Substitutions in a nanobody designed against an EthD domain-containing protein

The target is an EthD domain-containing protein from Periconia.

Target sequence: MSSSPTTPGLIITLLVKRKPNLTFNETYLHETHIPLVEKHWGPHGLINRTAARVLDETSEYAYSITMTWDSEEAWMKAAQDEEGMRSVREDVGGVTDGEVILIIGKVL

Starting nanobody, numbered sequentially rather than by an antibody scheme: QVQLQESGGGLVQAGGSLRLSCAASGSTRNLLLMGWYRQAPGKQREFVAISSFTKTEYAGSVKGRFTISRDNAKNTVYLQMNSLEPEDTAVYYCNVLALFELYWGQGTQVTVSA

Computed backbone of the complex, before any changes:
């Protein structure tokens, strides 16, 4: 049984790997990329996104973006929105040139 | 960089069964969703079934007759199709979400004769 619409049931964490001369445009993230993500996935149960700069400079990851979703089912419907998936994917280059790792987990 | 290969299609009489397979190869880390769509002649491609890690969803027209399953060790998704009807005749396409990219197979033909 998925959780209620106001209670998160799924967390997706994106990690951006460190590299020499990594580009990460925080202004673009907040002013352009996040609104695009909200446009496409907000209707499908994306609840919240939080971006953070990783404080441990020895970590292989430089940034994390955590997205909370109503449920696994809600996220599955968003993923089937082919135009939304493509639009967000193609816009990532405006935020970063780093390699992105995805972790997906059920809320405990 | 994910390649998909469907198999298992063919000709079957109404009431019969078929099992479709779709094997993913290449960069198969983070296969988040694996599923099936179909397209009959002259119609738009339509959703059939999809599987995440713990959840499955089916189109209403196939629920109870079709079962999707995954073998994550083999990066393979299956569609068990029972009680087939002539209306199930279509090209069936495997669909996979890896990270944020959607990949499609070439399709396998299923023909259900009356």
């Amino acid at each position: 049984m998925s959780s209620s619409p106001t209670t998160p049931g799924l967390i997706i964490t994106l990690l951006v790997k460190r590299k020499p001369n990594l580009t990460f445009n925080e202004t673009y993230l907040h002013e352009t990329h996040i609104p695009l993500v909200e446009k496409h996935w907000g209707p499908h149960g994306l609840i919240n996104r939080t971006a953070a700069r990783v404080l441990d400079e020895t970590s292989e990851y430089a940034y994390s973006i955590t997205m909370t979703w109503d449920s696994e089912e809600a996220w599955m419907k968003a993923a089937q929105d082919e135009e939304g998936m493509r639009s967000v994917r193609e816009d990532v280059g405006g935020v970063t040139d780093g390699e992105v790792i995805l972790i997906i987990g059920k809320v405990l | 960089q994910v390649q998909l290969q469907e198999s298992g299609g063919g000709l079957v009489q109404a009431g019969g069964s078929l099992r479709l397979s779709c094997a993913a190869s290449g960069s198969t880390r983070n296969l988040l969703l694996m599923g099936w769509y179909r397209q009959a002649p002259g119609k738009q491609r339509e959703f059939v079934a999809i599987s995440s890690f713990t959840k499955t969803e089916y189109a209403g027209s196939v629920k109870g007759r079709f079962t999707i399953s995954r073998d994550n060790a083999k990066n393979t998704v299956y569609l068990q199709m029972n009680s087939l009807e002539p209306e199930d005749t279509a090209v069936y396409y495997c669909n996979v979400l890896a990270l944020f990219e959607l990949y499609w197979g070439q399709g396998t033909q299923v023909t259900v004769s009356a």

All structures and outcomes here are model predictions, and none has been checked by experiment.

What happens when the binder's CDR2 loop changes from T to K at position 54? The modelled interface deteriorates. T54 hydrogen-bonds to target E72 through both its backbone and its side chain, whereas lysine only grazes that residue. The opposite charge apparently cannot replace a short, well-placed hydroxyl group. The starting design remains the parent sequence, on which the next round builds.

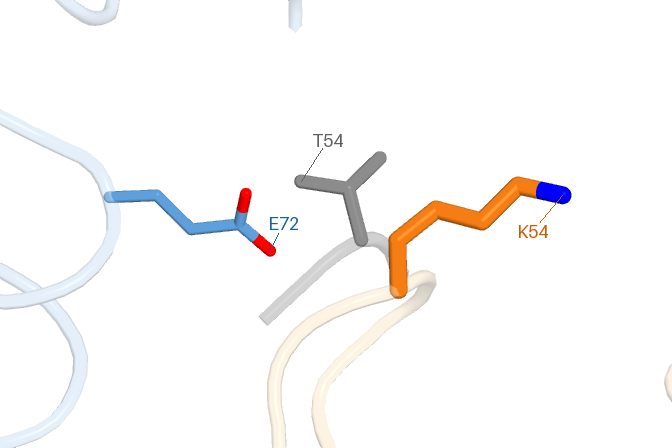
T to K at position 54 beside target E72, with the old side chain gray, the new one orange and target residues blue. Here and below, any dashes link polar atoms that lie close in one sampled model; the text goes by what most predictions agree on, which may be fewer bonds.

How does E to L at position 57, also in CDR2, fare? It is predicted to be beneficial. Glutamate rests against target M76, while leucine extends that contact to target E73 and K77, probably offering a better nonpolar match to this helix. Elsewhere, binder F47 meets target Q80 and binder W104 hydrogen-bonds to target E82, although binder K55 loses its salt bridge to target E73. L57 is carried forward.

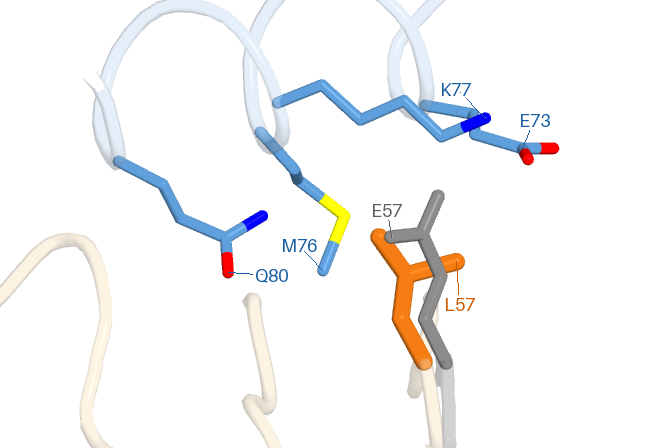
E to L at position 57, with target E73, M76, K77 and Q80.

What follows from L to I at position 33, in CDR1? The modelled interface improves. Both isomers lie against target W75 and M76, so their own contacts do not explain the difference. Binder L32 now reaches target I104 and binder I50 reaches target M76, suggesting that the neighbors settle differently. I33 joins the parent sequence.

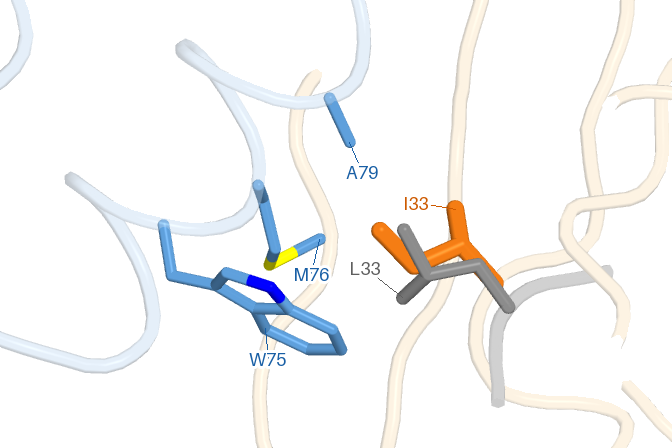
L to I at position 33, near target W75, M76 and A79.

What is the effect of S to R at position 52, in CDR2? It is predicted to be strongly deleterious. Serine hydrogen-bonds to target E72 and touches target M76, but with arginine the binding arrangement cannot be modelled reliably. There may be too little room for so long a side chain, though no dependable contacts are available to confirm this. S52 stays.

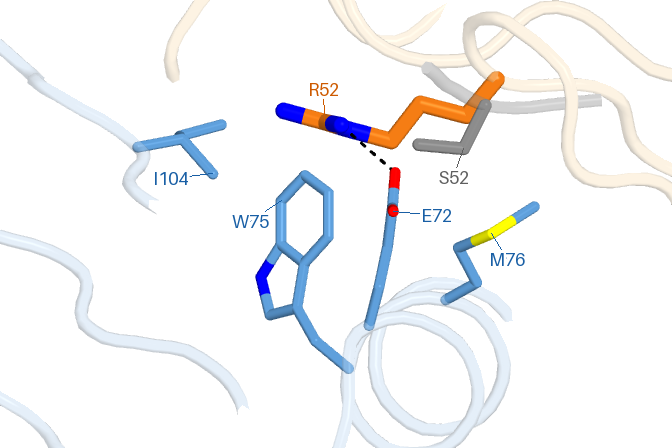
S to R at position 52, with target E72, W75, M76 and I104.

How does the design respond to L to F at position 32, in CDR1? The modelled interface deteriorates. Leucine nestles among target W75, L102 and I104, while phenylalanine trades target L102 for E72. Binder F53 also loses its backbone hydrogen bond to target E72 and its contacts with target W75 and I104. The added ring seems to displace this neighbor, outweighing gains around target A79. L32 is retained.

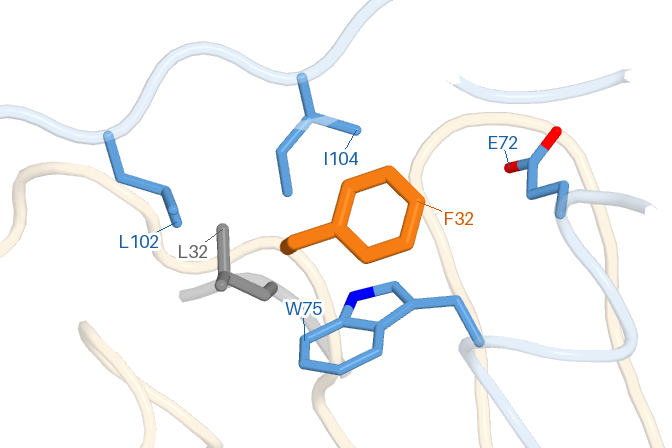
L to F at position 32, among target E72, W75, L102 and I104.

What if a round combines L to E at position 57 with A to K at position 98 and E to Y at position 101, both in CDR3? The modelled interface deteriorates sharply. E57 only skims the helix that leucine covered, and position 98 has no lasting target contact in either form. Y101 still lies against target R89 but cannot keep glutamate's salt bridge. Undoing the earlier gain at position 57 probably contributes, though the effects cannot be separated. All three substitutions are dropped.

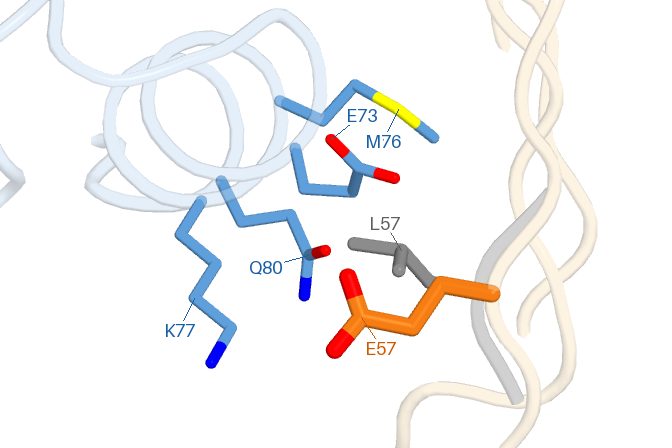
L to E at position 57, with target E73, M76, K77 and Q80.

What does L to I at position 32 do? The substitution is predicted to be deleterious. Isoleucine keeps contact with target L102 and I104 but loses target W75, as do binder I33 and F53. Since the two isomers are similarly hydrophobic, shape is the likely cause. The parent sequence keeps leucine.

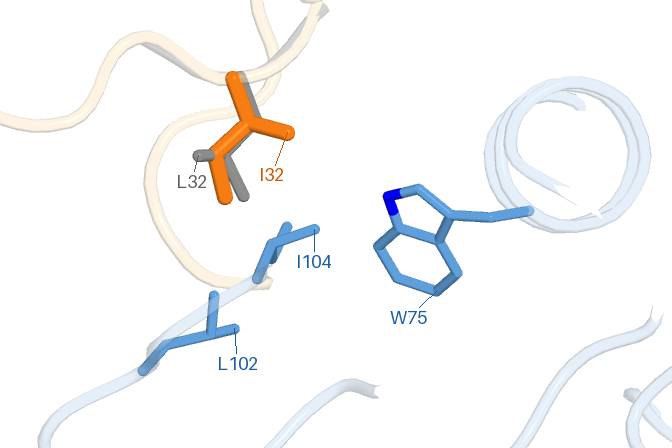
L to I at position 32, beside target W75, L102 and I104.

How do I to W at position 50, S to W at position 52 and E to Q at position 101 act together? They are predicted to be strongly deleterious. W50 adds target A79, and W52 spreads onto target L10, W75 and I104. Yet binder L32 and F53 lose target W75, and F53 loses its backbone hydrogen bond to target E72. Q101 replaces the salt bridge to target R89 with a hydrogen bond. The tryptophans may gain contacts at their neighbors' expense, but no substitution is tested alone here. None is kept.

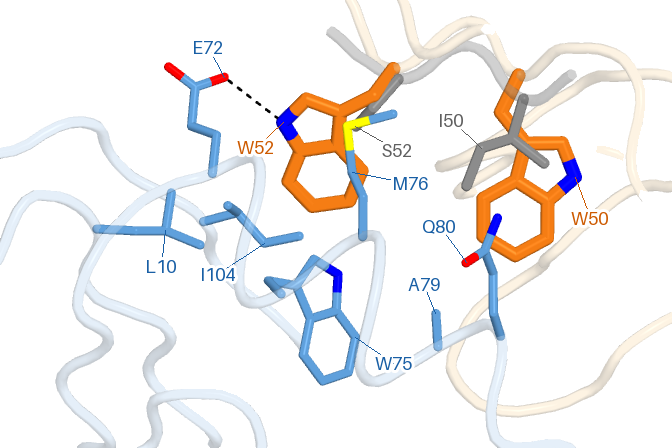
S to W at position 52 and I to W at position 50, with target residues including E72, W75, M76 and Q80.

What comes of L to I at position 57? It is predicted to be neutral. Isoleucine covers target E73, M76 and K77 just as leucine does, so this site appears less sensitive to branching than binder position 32. L57 remains in the parent sequence.

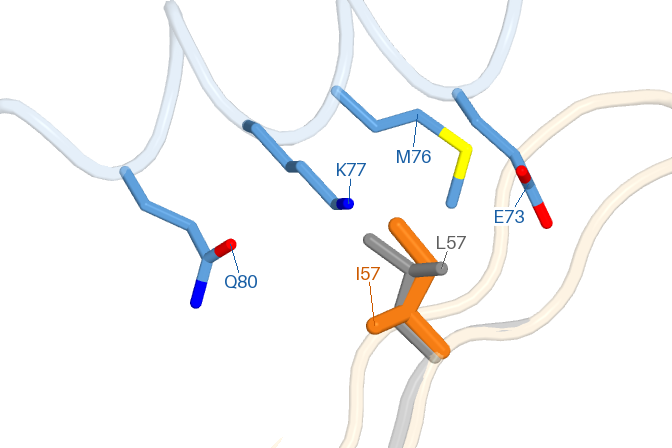
L to I at position 57, alongside target E73, M76, K77 and Q80.

What is the result of L to Y at position 32? The modelled interface deteriorates. Tyrosine gains a hydrogen bond to target E72 but leaves target L102. As with phenylalanine, binder F53 loses its backbone bond to target E72 and its contacts with target W75 and I104. The repeated pattern suggests that a ring here crowds CDR2, and the substitution is discarded.

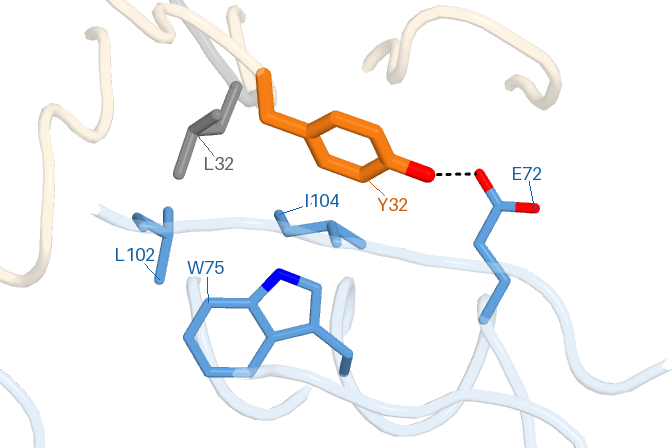
L to Y at position 32, with target E72, W75, L102 and I104.

What about L to N at position 32, F to Y at position 53 and L to M at position 97? This combination is predicted to be deleterious. N32 hydrogen-bonds to target W75 but gives up target L102. Y53 keeps its backbone bond to target E72 while losing target W75, and M97 in CDR3 shifts from target M85 to W75 and A79. Poorer nonpolar packing at positions 32 and 53 is a plausible but unproven cause. The parent sequence stands.

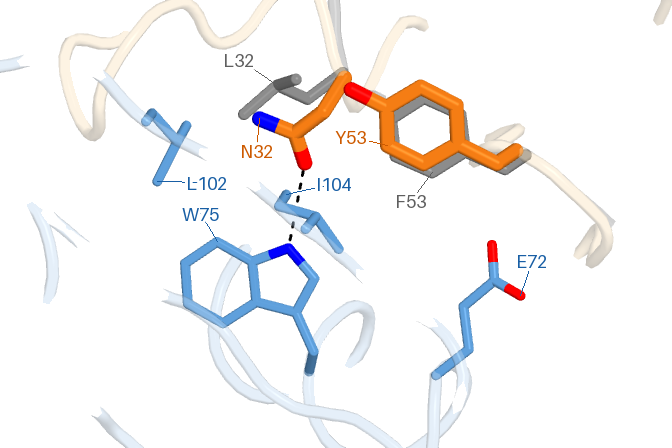
L to N at position 32 and F to Y at position 53, near target E72, W75, L102 and I104.

How does a round with I to L at position 33, S to G at position 52 and L to R at position 102 turn out? The modelled interface is essentially unchanged in quality. L33 still meets target W75 and M76, while glycine loses serine's hydrogen bond to target E72. In CDR3, binder R102 leaves target M85 but hydrogen-bonds to the backbone of target A79. Gains and losses may cancel, or each may be small. None of these substitutions is adopted.

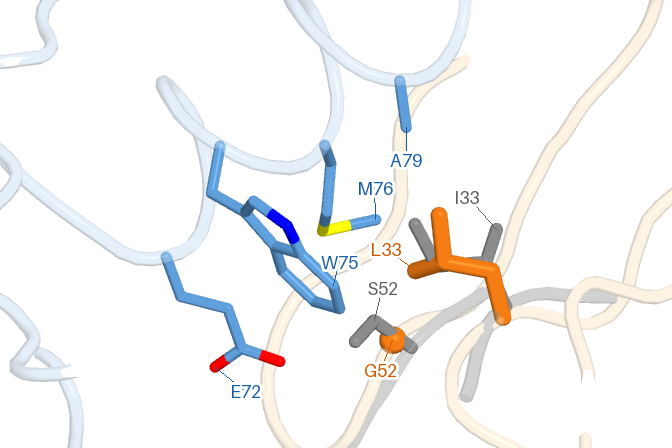
I to L at position 33 and S to G at position 52, with target E72, W75, M76 and A79.

What happens with S to Y at position 51, in CDR2? The substitution is predicted to be neutral. Either residue only brushes target M76, which suggests that the extra bulk falls mostly outside the interface. S51 stays.

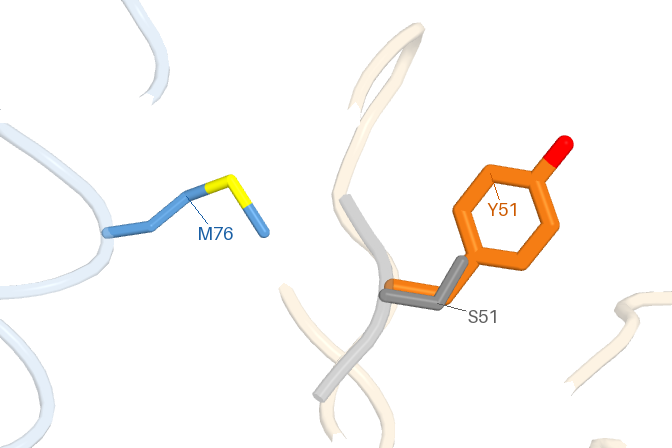
S to Y at position 51, near target M76.

What is the joint effect of S to G at position 52, E to W at position 101 and L to H at position 102? The modelled interface improves. G52 gives up the hydrogen bond to target E72, and W101 lies against target R89 without the former salt bridge. Binder H102 keeps leucine's contacts with target E82 and M85 while adding a hydrogen bond to the backbone of target A79. Elsewhere, the backbone of binder F100 bonds to target R89 and binder K55 regains its salt bridge to target E73, although binder R45 loses its own to target E82.

An indole ring can pair well with arginine, and histidine can both pack and hydrogen-bond, but neither can be credited individually. All three substitutions enter the parent sequence.

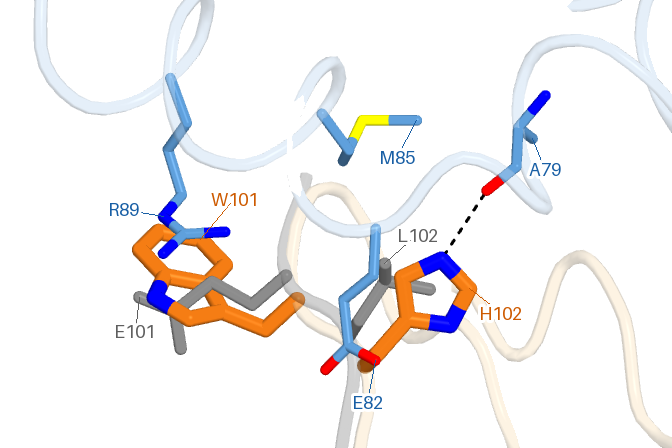
L to H at position 102 and E to W at position 101, with target A79, E82, M85 and R89.

In this new parent sequence, what does I to L at position 33 do? It is predicted to be neutral. Leucine keeps target W75 and M76 and adds A79, while binder K55 loses its salt bridge to target E73. Isoleucine's earlier advantage therefore seems to depend on the surrounding sequence. I33 is retained.

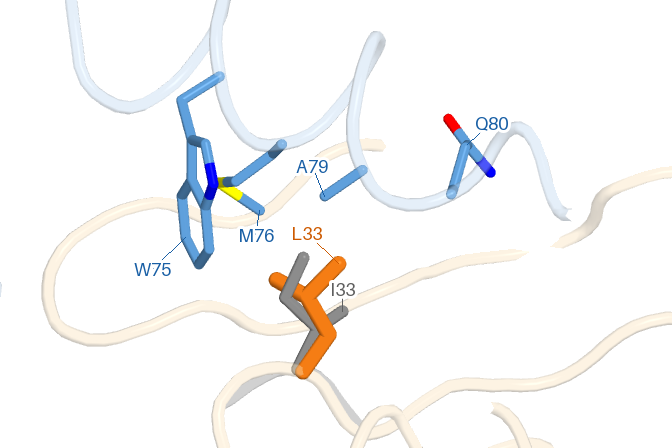
I to L at position 33, beside target W75, M76, A79 and Q80.

How does F to V at position 53 fare? The modelled interface deteriorates. Valine preserves the backbone hydrogen bond to target E72 and the contact with target I104, but no longer reaches target W75. Binder L32 also loses target I104. The phenyl ring probably completes a hydrophobic cluster that valine is too short to fill, and F53 stays.

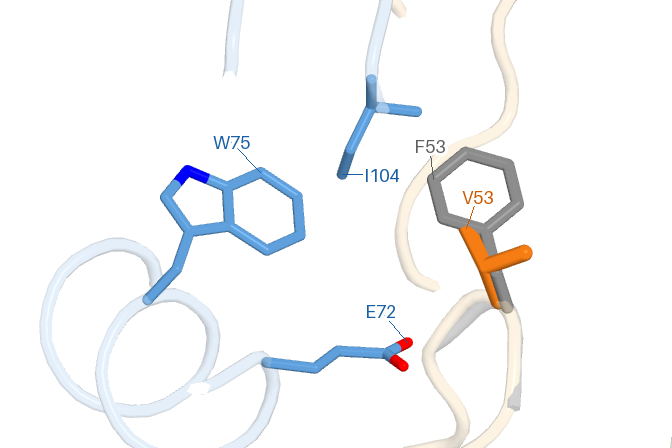
F to V at position 53, with target E72, W75 and I104.

What results from L to K at position 32, I to L at position 33 and L to V at position 99? The modelled interface deteriorates greatly. K32 loses target L102, while L33 keeps target W75 and M76, and V99 still touches target L102. Binder Y37 loses its hydrogen bond to target Q80, and binder H102 parts from target M85. Since L33 alone is neutral, suspicion falls on lysine's charge in a nonpolar patch, though valine may contribute. The set is rejected.

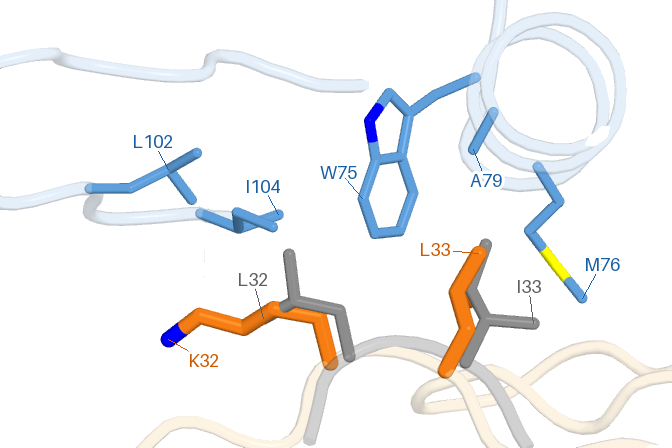
L to K at position 32 and I to L at position 33, among target W75, M76, A79, L102 and I104.

The best design overall carries L to I at position 33, S to G at position 52, E to L at position 57, E to W at position 101 and L to H at position 102. Its interface is modelled with confidence and is predicted to be far better than that of the starting design.

Final sequence: QVQLQESGGGLVQAGGSLRLSCAASGSTRNLLIMGWYRQAPGKQREFVAISGFTKTLYAGSVKGRFTISRDNAKNTVYLQMNSLEPEDTAVYYCNVLALFWHYWGQGTQVTVSA

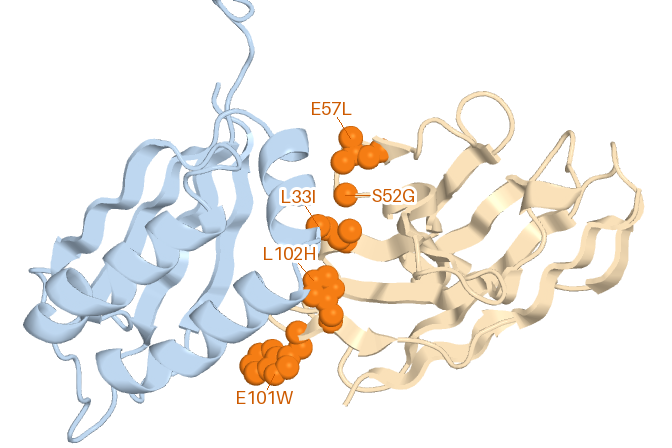
The whole final complex, with the target pale blue, the binder pale orange and side chains that differ from the start as orange spheres.

The predictions favor a binder that covers target W75, L102 and I104 with closely fitting nonpolar side chains. Leucine at binder position 32 and phenylalanine at 53 are central, supported by L99. Along the target helix bearing M76, they favor leucine or isoleucine at binder positions 33 and 57. Target E72 is best met by threonine at binder position 54 and the backbone of positions 53 and 54, with a small residue, serine or glycine, at 52.

In CDR3, the favored arrangement places binder F100 against target L14, R89 and L102, binder W101 against target R89, and binder H102 against target A79, E82 and M85, although W101 and H102 are supported only as a set with G52. Binder framework residues Y37 and W104 add hydrogen bonds to target Q80 and E82, respectively.

The predictions disfavor a ring or isoleucine at binder position 32, arginine at 52, valine at 53, lysine at 54 and glutamate at 57. Combined substitutions also cast doubt on polar or charged residues at 32 and tryptophan at 50 and 52. Around target W75, they favor preserving the fit of neighboring side chains over adding contacts with a larger one.